Side-chain replacements in an antibody Fv directed at a PqqD family protein

The target is a PqqD family protein from Priestia megaterium: MNFQTSQNVVFTETDGEAVVLDIESGIYFGLDEVGVDIWKLIEQHGSSDKVKKNMLKMYDVQEEVLEVQLHTFLESLLEKGLITSV

The starting Fv, with heavy (HC) and light (LC) chains each numbered sequentially, is: VH: QVQLQQSGPGLVKPSQTLSLTCAISGDSITTLGVRWNWIRQSPSRGLEWLGRIRYSGSWKNDYALSVKSRITINPDTSKNQFSLQLNSVTPEDTAVYYCARSDANYFNAFDIWGQGTLVTVSS VL: DIQMTQSPSSLSASVGDRVTITCRASQTVDIYLAWYQQKPGKAPKLLIYAASNLQSGVPSRFSGSGSGTDFTLTISSLQPEDFATYYCQQSNSGTTFGQGTKVEIK

The predicted pose of the binder on its target:
């Protein structure tokens, strides 16, 4: 699946974590270090498969576990409008 | 639909170990961005965060300085549970103990709480 | 540790009143501030996170404001079910709670 970060958000990173502001709703969302990595990989690649492949290089995790966890996380971002499918 | 169910004994003798377990349903203990916490509440100290675990490729623990020398929080991924062990308890450890979920998206606020377990430390 | 101080420690108000509770941090917590409601014998319930975000399922009469060190929880029109103790909690550096504010309905 292909995604992009929403054009209606402001992303601010500090010390490996981030605050994302949805400028339409005025609601803040937080990202921890793993969430920031995923966000940046979406911006760089857009493909959920490429995000997964890059995360397997960064984290000592089984591919099957990561695939489930990444899918759940991306669906949450999509539901919140922080990313959009393309 | 996420629920936290606590279990463990409500009475512990001084100098022994307090042990509690929190079972997770409707979520996975390895969910990215989620932390699994223990918090206690007593009339004298109010709400007091004790520690947490989180999974980010490996397990990471953070403990409050006040209990760091005595506390252990362990995951059990096969049972989708996490535990609290607090060693060498005294009557000052008498409190209602809660497990709680926190989420980075909610700026580590505690959005789901267990039912609470009163633990009395008395001889 | 960041100390969280709530004011007032208790208050009495009538149904329909506007209630304001404040929380002050000993150093900045940015927007890493949450508000909880707790009724006797129950676990705390999340009302507000990120200083001003209303948690799903929480009535819109609850609102939060502030950033940095000074934060406010407002109940625009107090209801009988709002009798409870309210806590603030910071998560910018470690995790600490305020001492609580007890709200009694006249």
């Amino acid at each position: 699946m292909n995604f992009q970060t929403s054009q209606n958000v402001v992303f601010t990173e500090t010390d490996g974590e981030a605050v994302v502001l949805d400028i339409e709703s005025g609601i803040y969302f937080g990202l921890d270090e793993v969430g920031v990595d995923i966000w940046k990989l979406i911006e760089q690649h857009g493909s959920s498969d490429k995000v997964k492949k890059n995360m397997l290089k960064m984290y000592d995790v089984q591919e099957e576990v990561l695939e489930v966890q990444l899918h759940t996380f991306l669906e949450s971002l999509l539901e919140k409008g922080l990313i959009t499918s393309v | 639909q996420v629920q936290l169910q606590q279990s463990g004994p409500g009475l512990v003798k001084p100098s022994q170990t307090l042990s509690l377990t929190c079972a997770i349903s409707g979520d996975s203990i390895t969910t990215l961005g989620v932390r699994w916490n223990w918090i206690r509440q007593s009339p004298s100290r109010g709400l007091e965060w004790l520690g947490r675990i989180r999974y980010s490729g490996s397990w990471k623990n953070d403990y409050a300085l006040s209990v760091k020398s005595r506390i252990t929080i362990n995951p059990d991924t096969s049972k989708n549970q996490f535990s609290l062990q607090l060693n060498s308890v005294t009557p000052e450890d008498t409190a209602v103990y809660y497990c709680a979920r926190s989420d980075a998206n909610y700026f580590n606020a505690f959005d789901i709480w267990g039912q609470g377990t009163l633990v009395t430390v008395s001889s | 540790d960041i100390q969280m101080t709530q004011s007032p420690s208790s208050l009495s108000a009538s149904v329909g009143d506007r209630v304001t509770i404040t929380c002050r941090a000993s150093q900045t917590v940015d927007i890493y501030l949450a508000w909880y409601q707790q009724k006797p014998g129950k676990a705390p319930k999340l009302l507000i996170y990120a200083a001003s975000n209303l948690q799903s399922g929480v009535p819109s009469r609850f609102s939060g404001s502030g950033s940095g060190t000074d934060f406010t929880l407002t109940i625009s029109s107090l209801q009988p079910e709002d009798f409870a103790t309210y806590y603030c909690q910071q998560s910018n550096s470690g995790t600490t709670f305020g001492q609580g504010t007890k709200v009694e309905i006249k």

All structures and effects described here come from computation, and none has been measured in an experiment.

The first round makes the replacement HC G33P in CDR-H1, where the glycine just grazes target D32. Predicted binding is far weaker, and the starting design remains the parent. No reliable binding pose emerges, perhaps because proline restricts a backbone that needs the freedom of glycine.

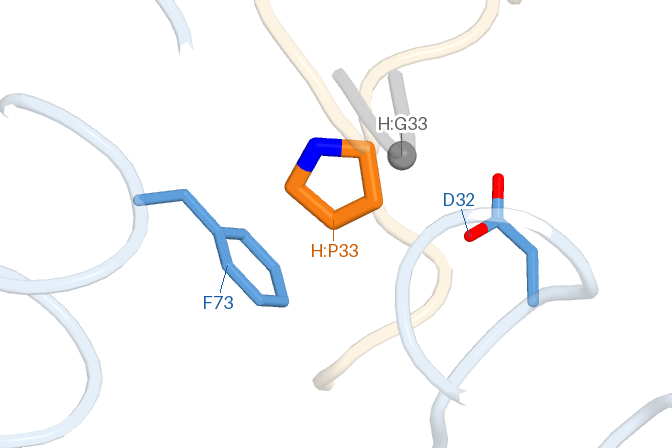
HC G33P near target D32 and F73, with the old residue in gray, the new one in orange and target residues in blue. Throughout, dashed lines are the polar contacts of just the one model drawn; the text counts only contacts that most of the models share.

Round 2 tests HC L32A, shortening a CDR-H1 leucine that rests against target V34 and Q69. The variant comes out far behind in the prediction and cannot be placed with confidence. Alanine is probably too small to cover this partly hydrophobic, helical surface.

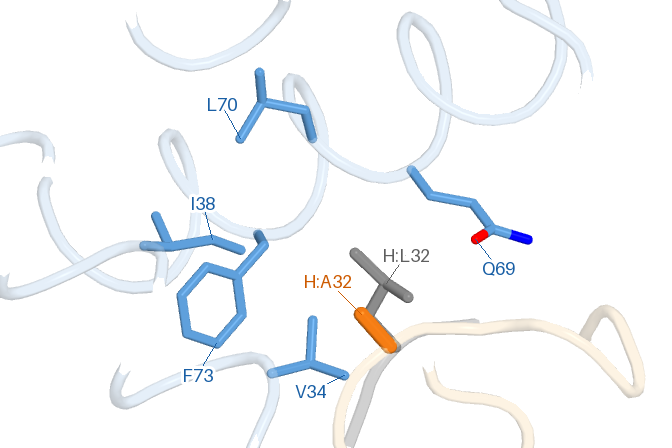
HC L32A beside target V34, I38, Q69, L70 and F73.

In round 3, HC F107V replaces a CDR-H3 ring that lies across the target strand residues V19, Y28, F29 and G30. Predicted affinity falls sharply. The complex has no dependable pose, which suggests that a small branched side chain cannot stand in for the broad aromatic face.

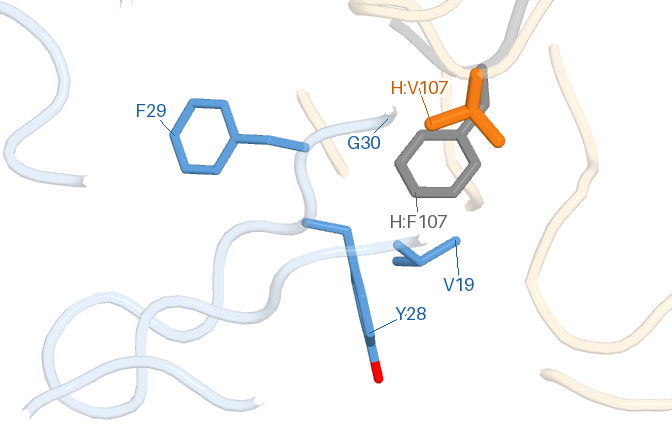
HC F107V with target V19, Y28, F29 and G30.

Round 4, HC S56A/F107E, alters the same phenylalanine and a CDR-H2 serine in marginal contact with target V34 and Y59. The pair is predicted to destabilize the complex severely, leaving its geometry uncertain. A charge on the hydrophobic strand surface is a plausible cause, although the two effects cannot be separated.

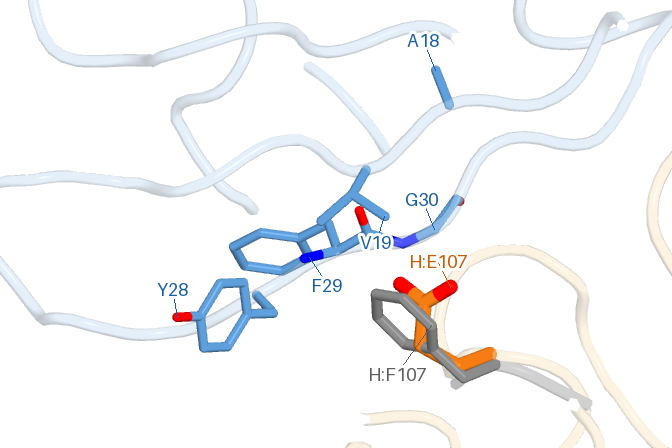
HC F107E, laid onto the parent's pose, near target V19, Y28, F29 and G30.

Round 5 introduces LC I31R in CDR-L1, where isoleucine leans on target Y28. Predicted binding is stronger, and the variant becomes the parent. Arginine keeps that contact, while LC N53 gains packing with target Y28 and HC Y106 with target K80. A flat, charged guanidinium group can pair well with a tyrosine ring, though the benefit may also come from the adjustments elsewhere.

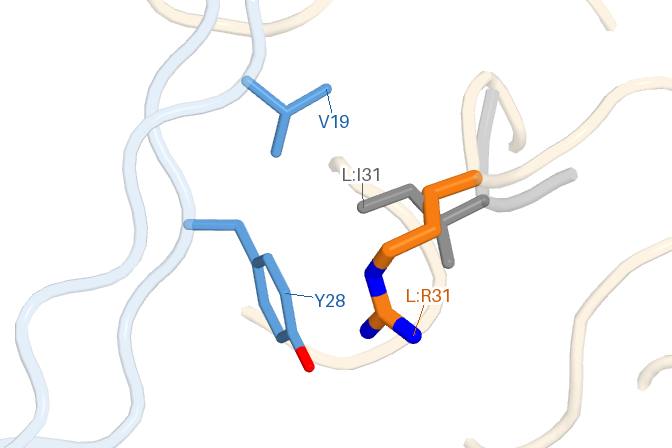
LC I31R next to target V19 and Y28.

HC R35K/A104R, in round 6, changes two residues that sit against target D32, with HC R35 also forming a salt bridge to it. This variant is predicted to bind much more weakly, and no convincing pose is found. Lysine may miss the geometry of the bridge, or the new arginine may crowd the site.

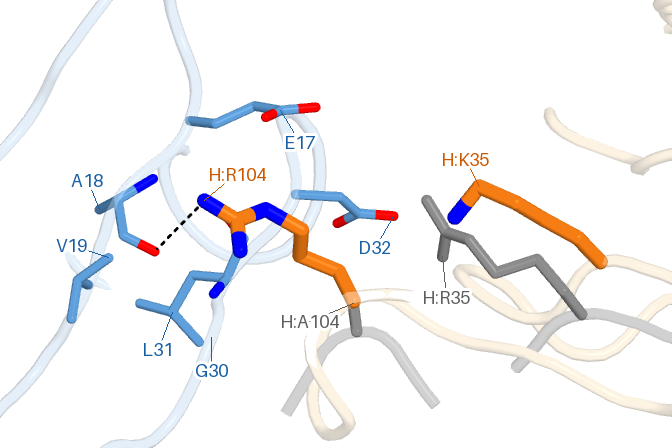
HC R35K/A104R around target E17, G30, L31 and D32.

Round 7 uses LC Y32F to remove the hydroxyl from a CDR-L1 tyrosine that brushes target E17. Predicted affinity falls. The phenylalanine has no persistent contact with the target, so the hydroxyl may supply a useful, if loose, polar interaction.

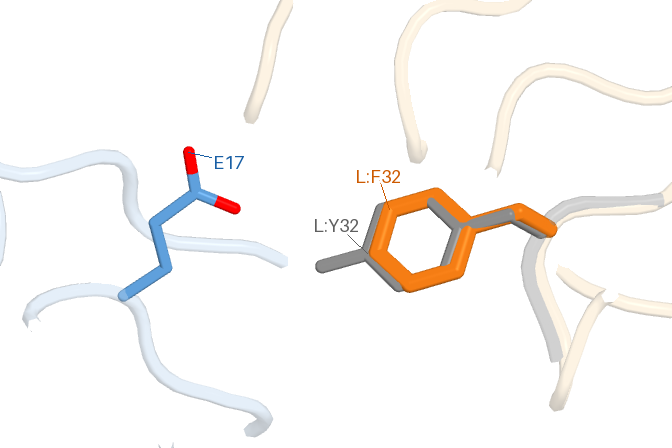
LC Y32F and target E17.

Round 8 makes the double replacement HC T31K/N105E. The CDR-H1 threonine only skims target Q69, whereas the CDR-H3 asparagine hydrogen-bonds to the backbone of target G30 through both its main chain and its side chain. The variant comes out ahead in the prediction, and both replacements are carried forward. HC E105 keeps the main-chain bond, packs against target F29 and K80, and forms a salt bridge with that lysine. HC K31 makes only glancing contact with target Q69 and T72. Elsewhere, HC R54 gains a salt bridge to target E33, and HC Y106 loses its contact with target K80. The charge pairing of HC E105 seems the likeliest contributor, but neither replacement is tested alone.

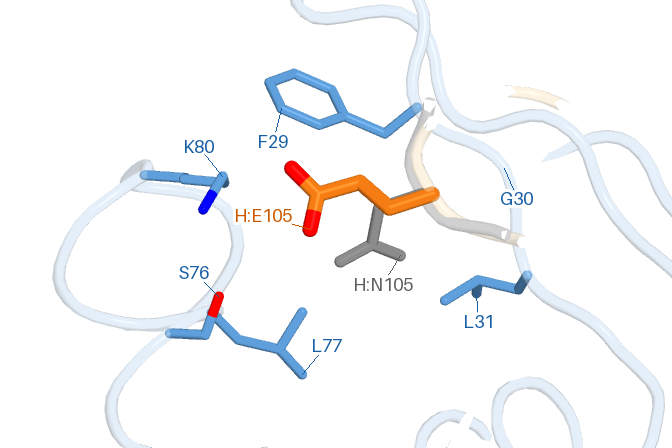
HC N105E among target F29, G30, S76 and K80.

Round 9 combines HC L32V/LC A50P. In the current parent the leucine contacts target Q69 and F73, and the CDR-L2 alanine lies at the edge of target Y28. Predicted binding is much weaker, with no trustworthy pose. Valine may lack reach, proline may distort its loop, or both may contribute.

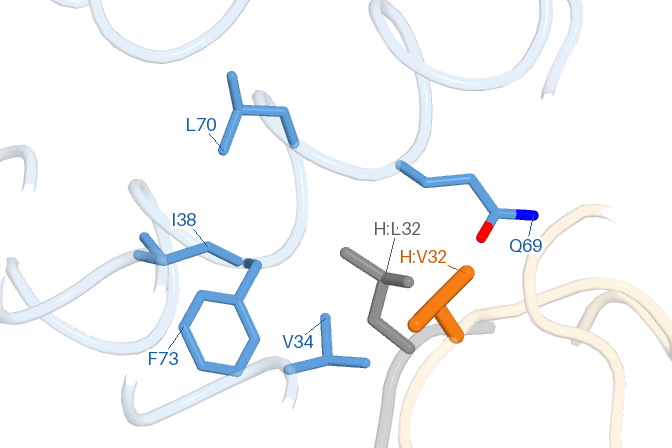
HC L32V, laid onto the parent's pose, near target V34, I38, Q69 and F73.

In round 10, HC L32I exchanges that leucine, still against target Q69 and F73, for its isomer. Predicted affinity rises, giving a new parent. Isoleucine retains both contacts and adds target V34 and I38, while HC S28 gains a hydrogen bond to target Q69. Since size is unchanged, the different branching probably fits better between the target helices.

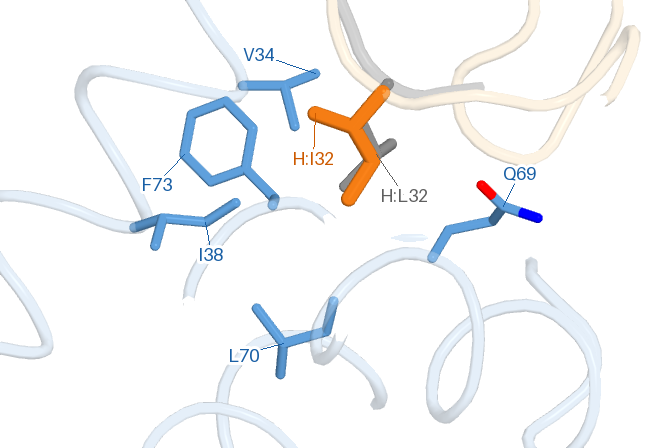
HC L32I with target V34, I38, Q69, L70 and F73.

Round 11 enlarges the CDR-H3 alanine that abuts target D32, through HC A104V. The replacement is predicted to destabilize the complex greatly. Valine touches more of the target, covering G30, L31 and D32, but LC N53 stops packing against target Y28. The added bulk may shift the Fv away from its best fit.

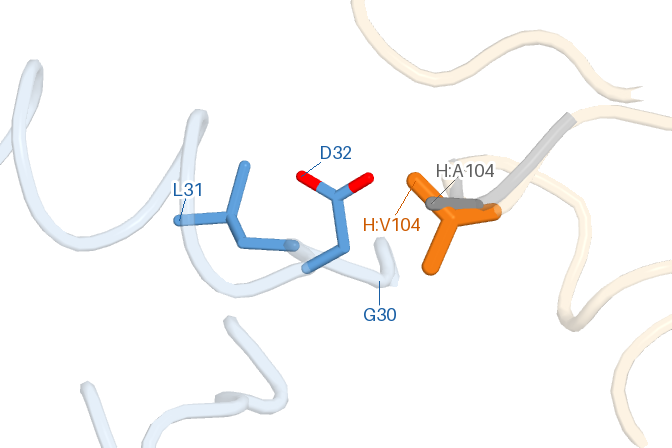
HC A104V beside target G30, L31 and D32.

Round 12 examines HC S58E, at a CDR-H2 serine that scarcely reaches target D60. Predicted binding is essentially unchanged, and the parent is retained. The glutamate finds no lasting partner on the target and presumably faces solvent.

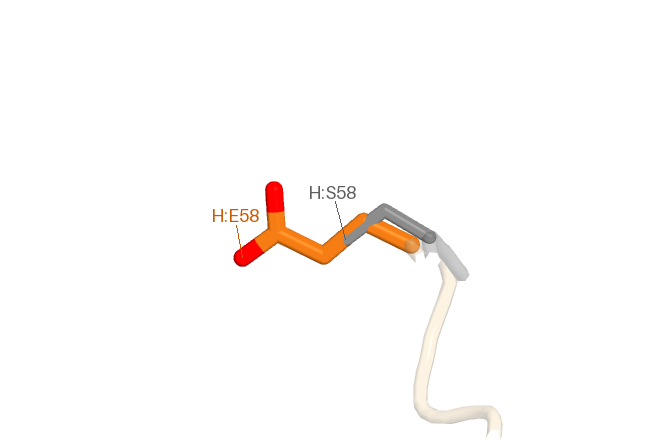
HC S58E, with no target residue close enough to be drawn.

HC I32H follows in round 13, at the isoleucine nestled among target V34, I38, Q69 and F73. Predicted affinity falls steeply, and the binding pose becomes uncertain. A polar, planar imidazole is probably a poor match for this largely nonpolar patch.

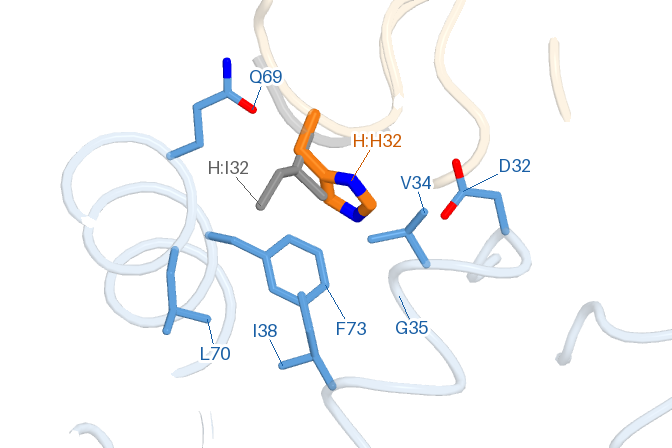
HC I32H among target V34, I38, Q69 and F73.

Round 14 makes LC N53L in CDR-L2. The asparagine lies against target I27 and Y28 and hydrogen-bonds to the backbone of the latter. The variant is predicted to bind far more weakly. Leucine preserves the packing but cannot form the hydrogen bond, which points to that bond as the important feature of this position.

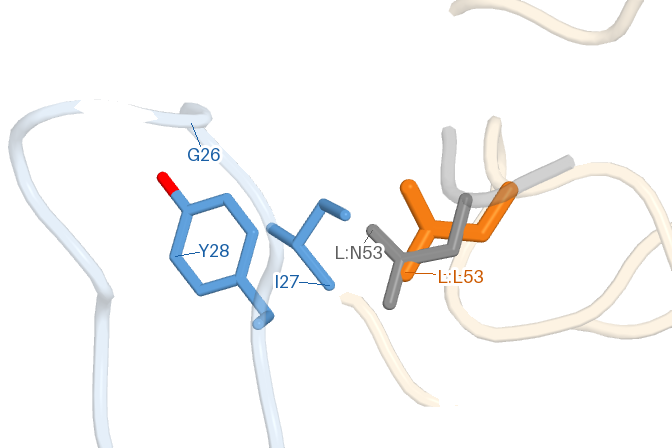
LC N53L alongside target G26, I27 and Y28.

In round 15, HC S56T adds a methyl group to a serine that by now rests on target Y59. The replacement is predicted to stabilize the complex and is kept. Threonine contacts both V34 and Y59 of the target, and HC K60 gains a salt bridge to target E33. The methyl group likely fills a small gap without sacrificing the hydroxyl.

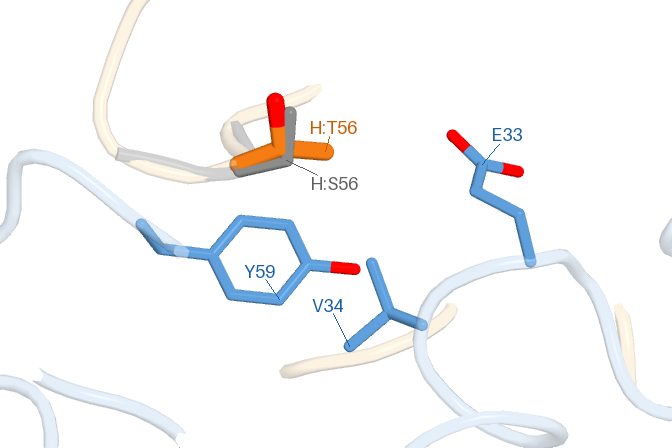
HC S56T near target E33, V34 and Y59.

Round 16 tries HC A104H at the alanine adjoining target D32. It comes out behind in the prediction. The loss occurs even though histidine reaches target E17, G30, L31 and D32, and HC T30 gains a hydrogen bond to target Q69. These contacts do not explain the result. Crowding is possible, but the smaller valine does more harm, so shape probably matters as well as volume.

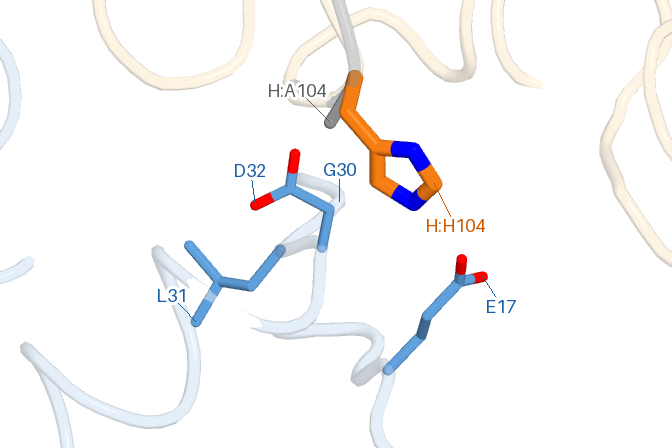
HC A104H with target E17, G30, L31 and D32.

Round 17 applies HC T56Y to the threonine lying against target V34 and Y59. Predicted binding is weaker than the parent's. Tyrosine packs against target D32 and V34 and hydrogen-bonds to the aspartate, but it leaves target Y59. The salt bridge from HC K60 to target E33 also disappears, as does the packing of LC N53 against target Y28. Accommodating the ring appears to disturb more than its new contacts repay.

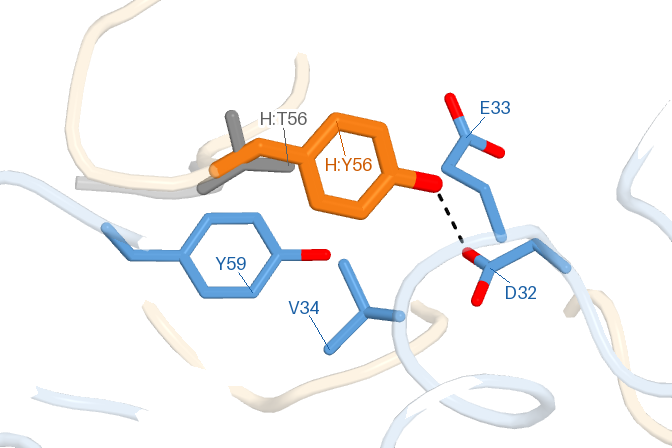
HC T56Y beside target D32, E33, V34 and Y59.

The best design overall is the product of round 15, which carries HC T31K/L32I/S56T/N105E and LC I31R and is predicted to bind much more tightly than the starting Fv: VH: QVQLQQSGPGLVKPSQTLSLTCAISGDSITKIGVRWNWIRQSPSRGLEWLGRIRYTGSWKNDYALSVKSRITINPDTSKNQFSLQLNSVTPEDTAVYYCARSDAEYFNAFDIWGQGTLVTVSS VL: DIQMTQSPSSLSASVGDRVTITCRASQTVDRYLAWYQQKPGKAPKLLIYAASNLQSGVPSRFSGSGSGTDFTLTISSLQPEDFATYYCQQSNSGTTFGQGTKVEIK

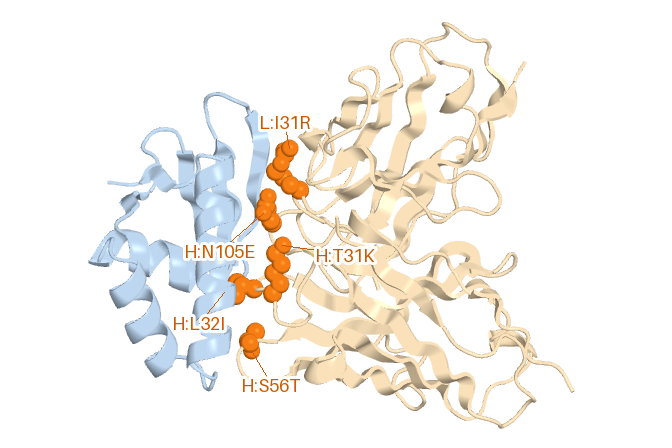
The final complex, with the target in pale blue, the Fv in pale orange and side chains that differ from the start as orange spheres.

The predictions favor a binder that covers two hydrophobic surfaces on this target. The strand surface formed by V19, Y28, F29 and G30 takes the aromatic ring of HC F107, and the helical patch of V34, I38, Q69 and F73 takes a large aliphatic residue at HC 32, preferably isoleucine. Nearby, a compact threonine at HC 56 suits target V34 and Y59, while HC Y55 covers target V61.

Around this packing, the predictions favor complementary charges and bonds to the target backbone. HC R35, R54 and K60 meet the acidic target pair D32 and E33, while HC E105 pairs with target K80 and keeps a main-chain bond to target G30. Target Y28 is best served by arginine at LC 31 and a hydrogen-bonding asparagine at LC 53, and tyrosine is preferred to phenylalanine at LC 32. The predictions disfavor shrinking either hydrophobic anchor or making it polar, placing proline at HC 33, enlarging HC A104, and putting a bulky ring at HC 56, even where the larger residue makes new contacts.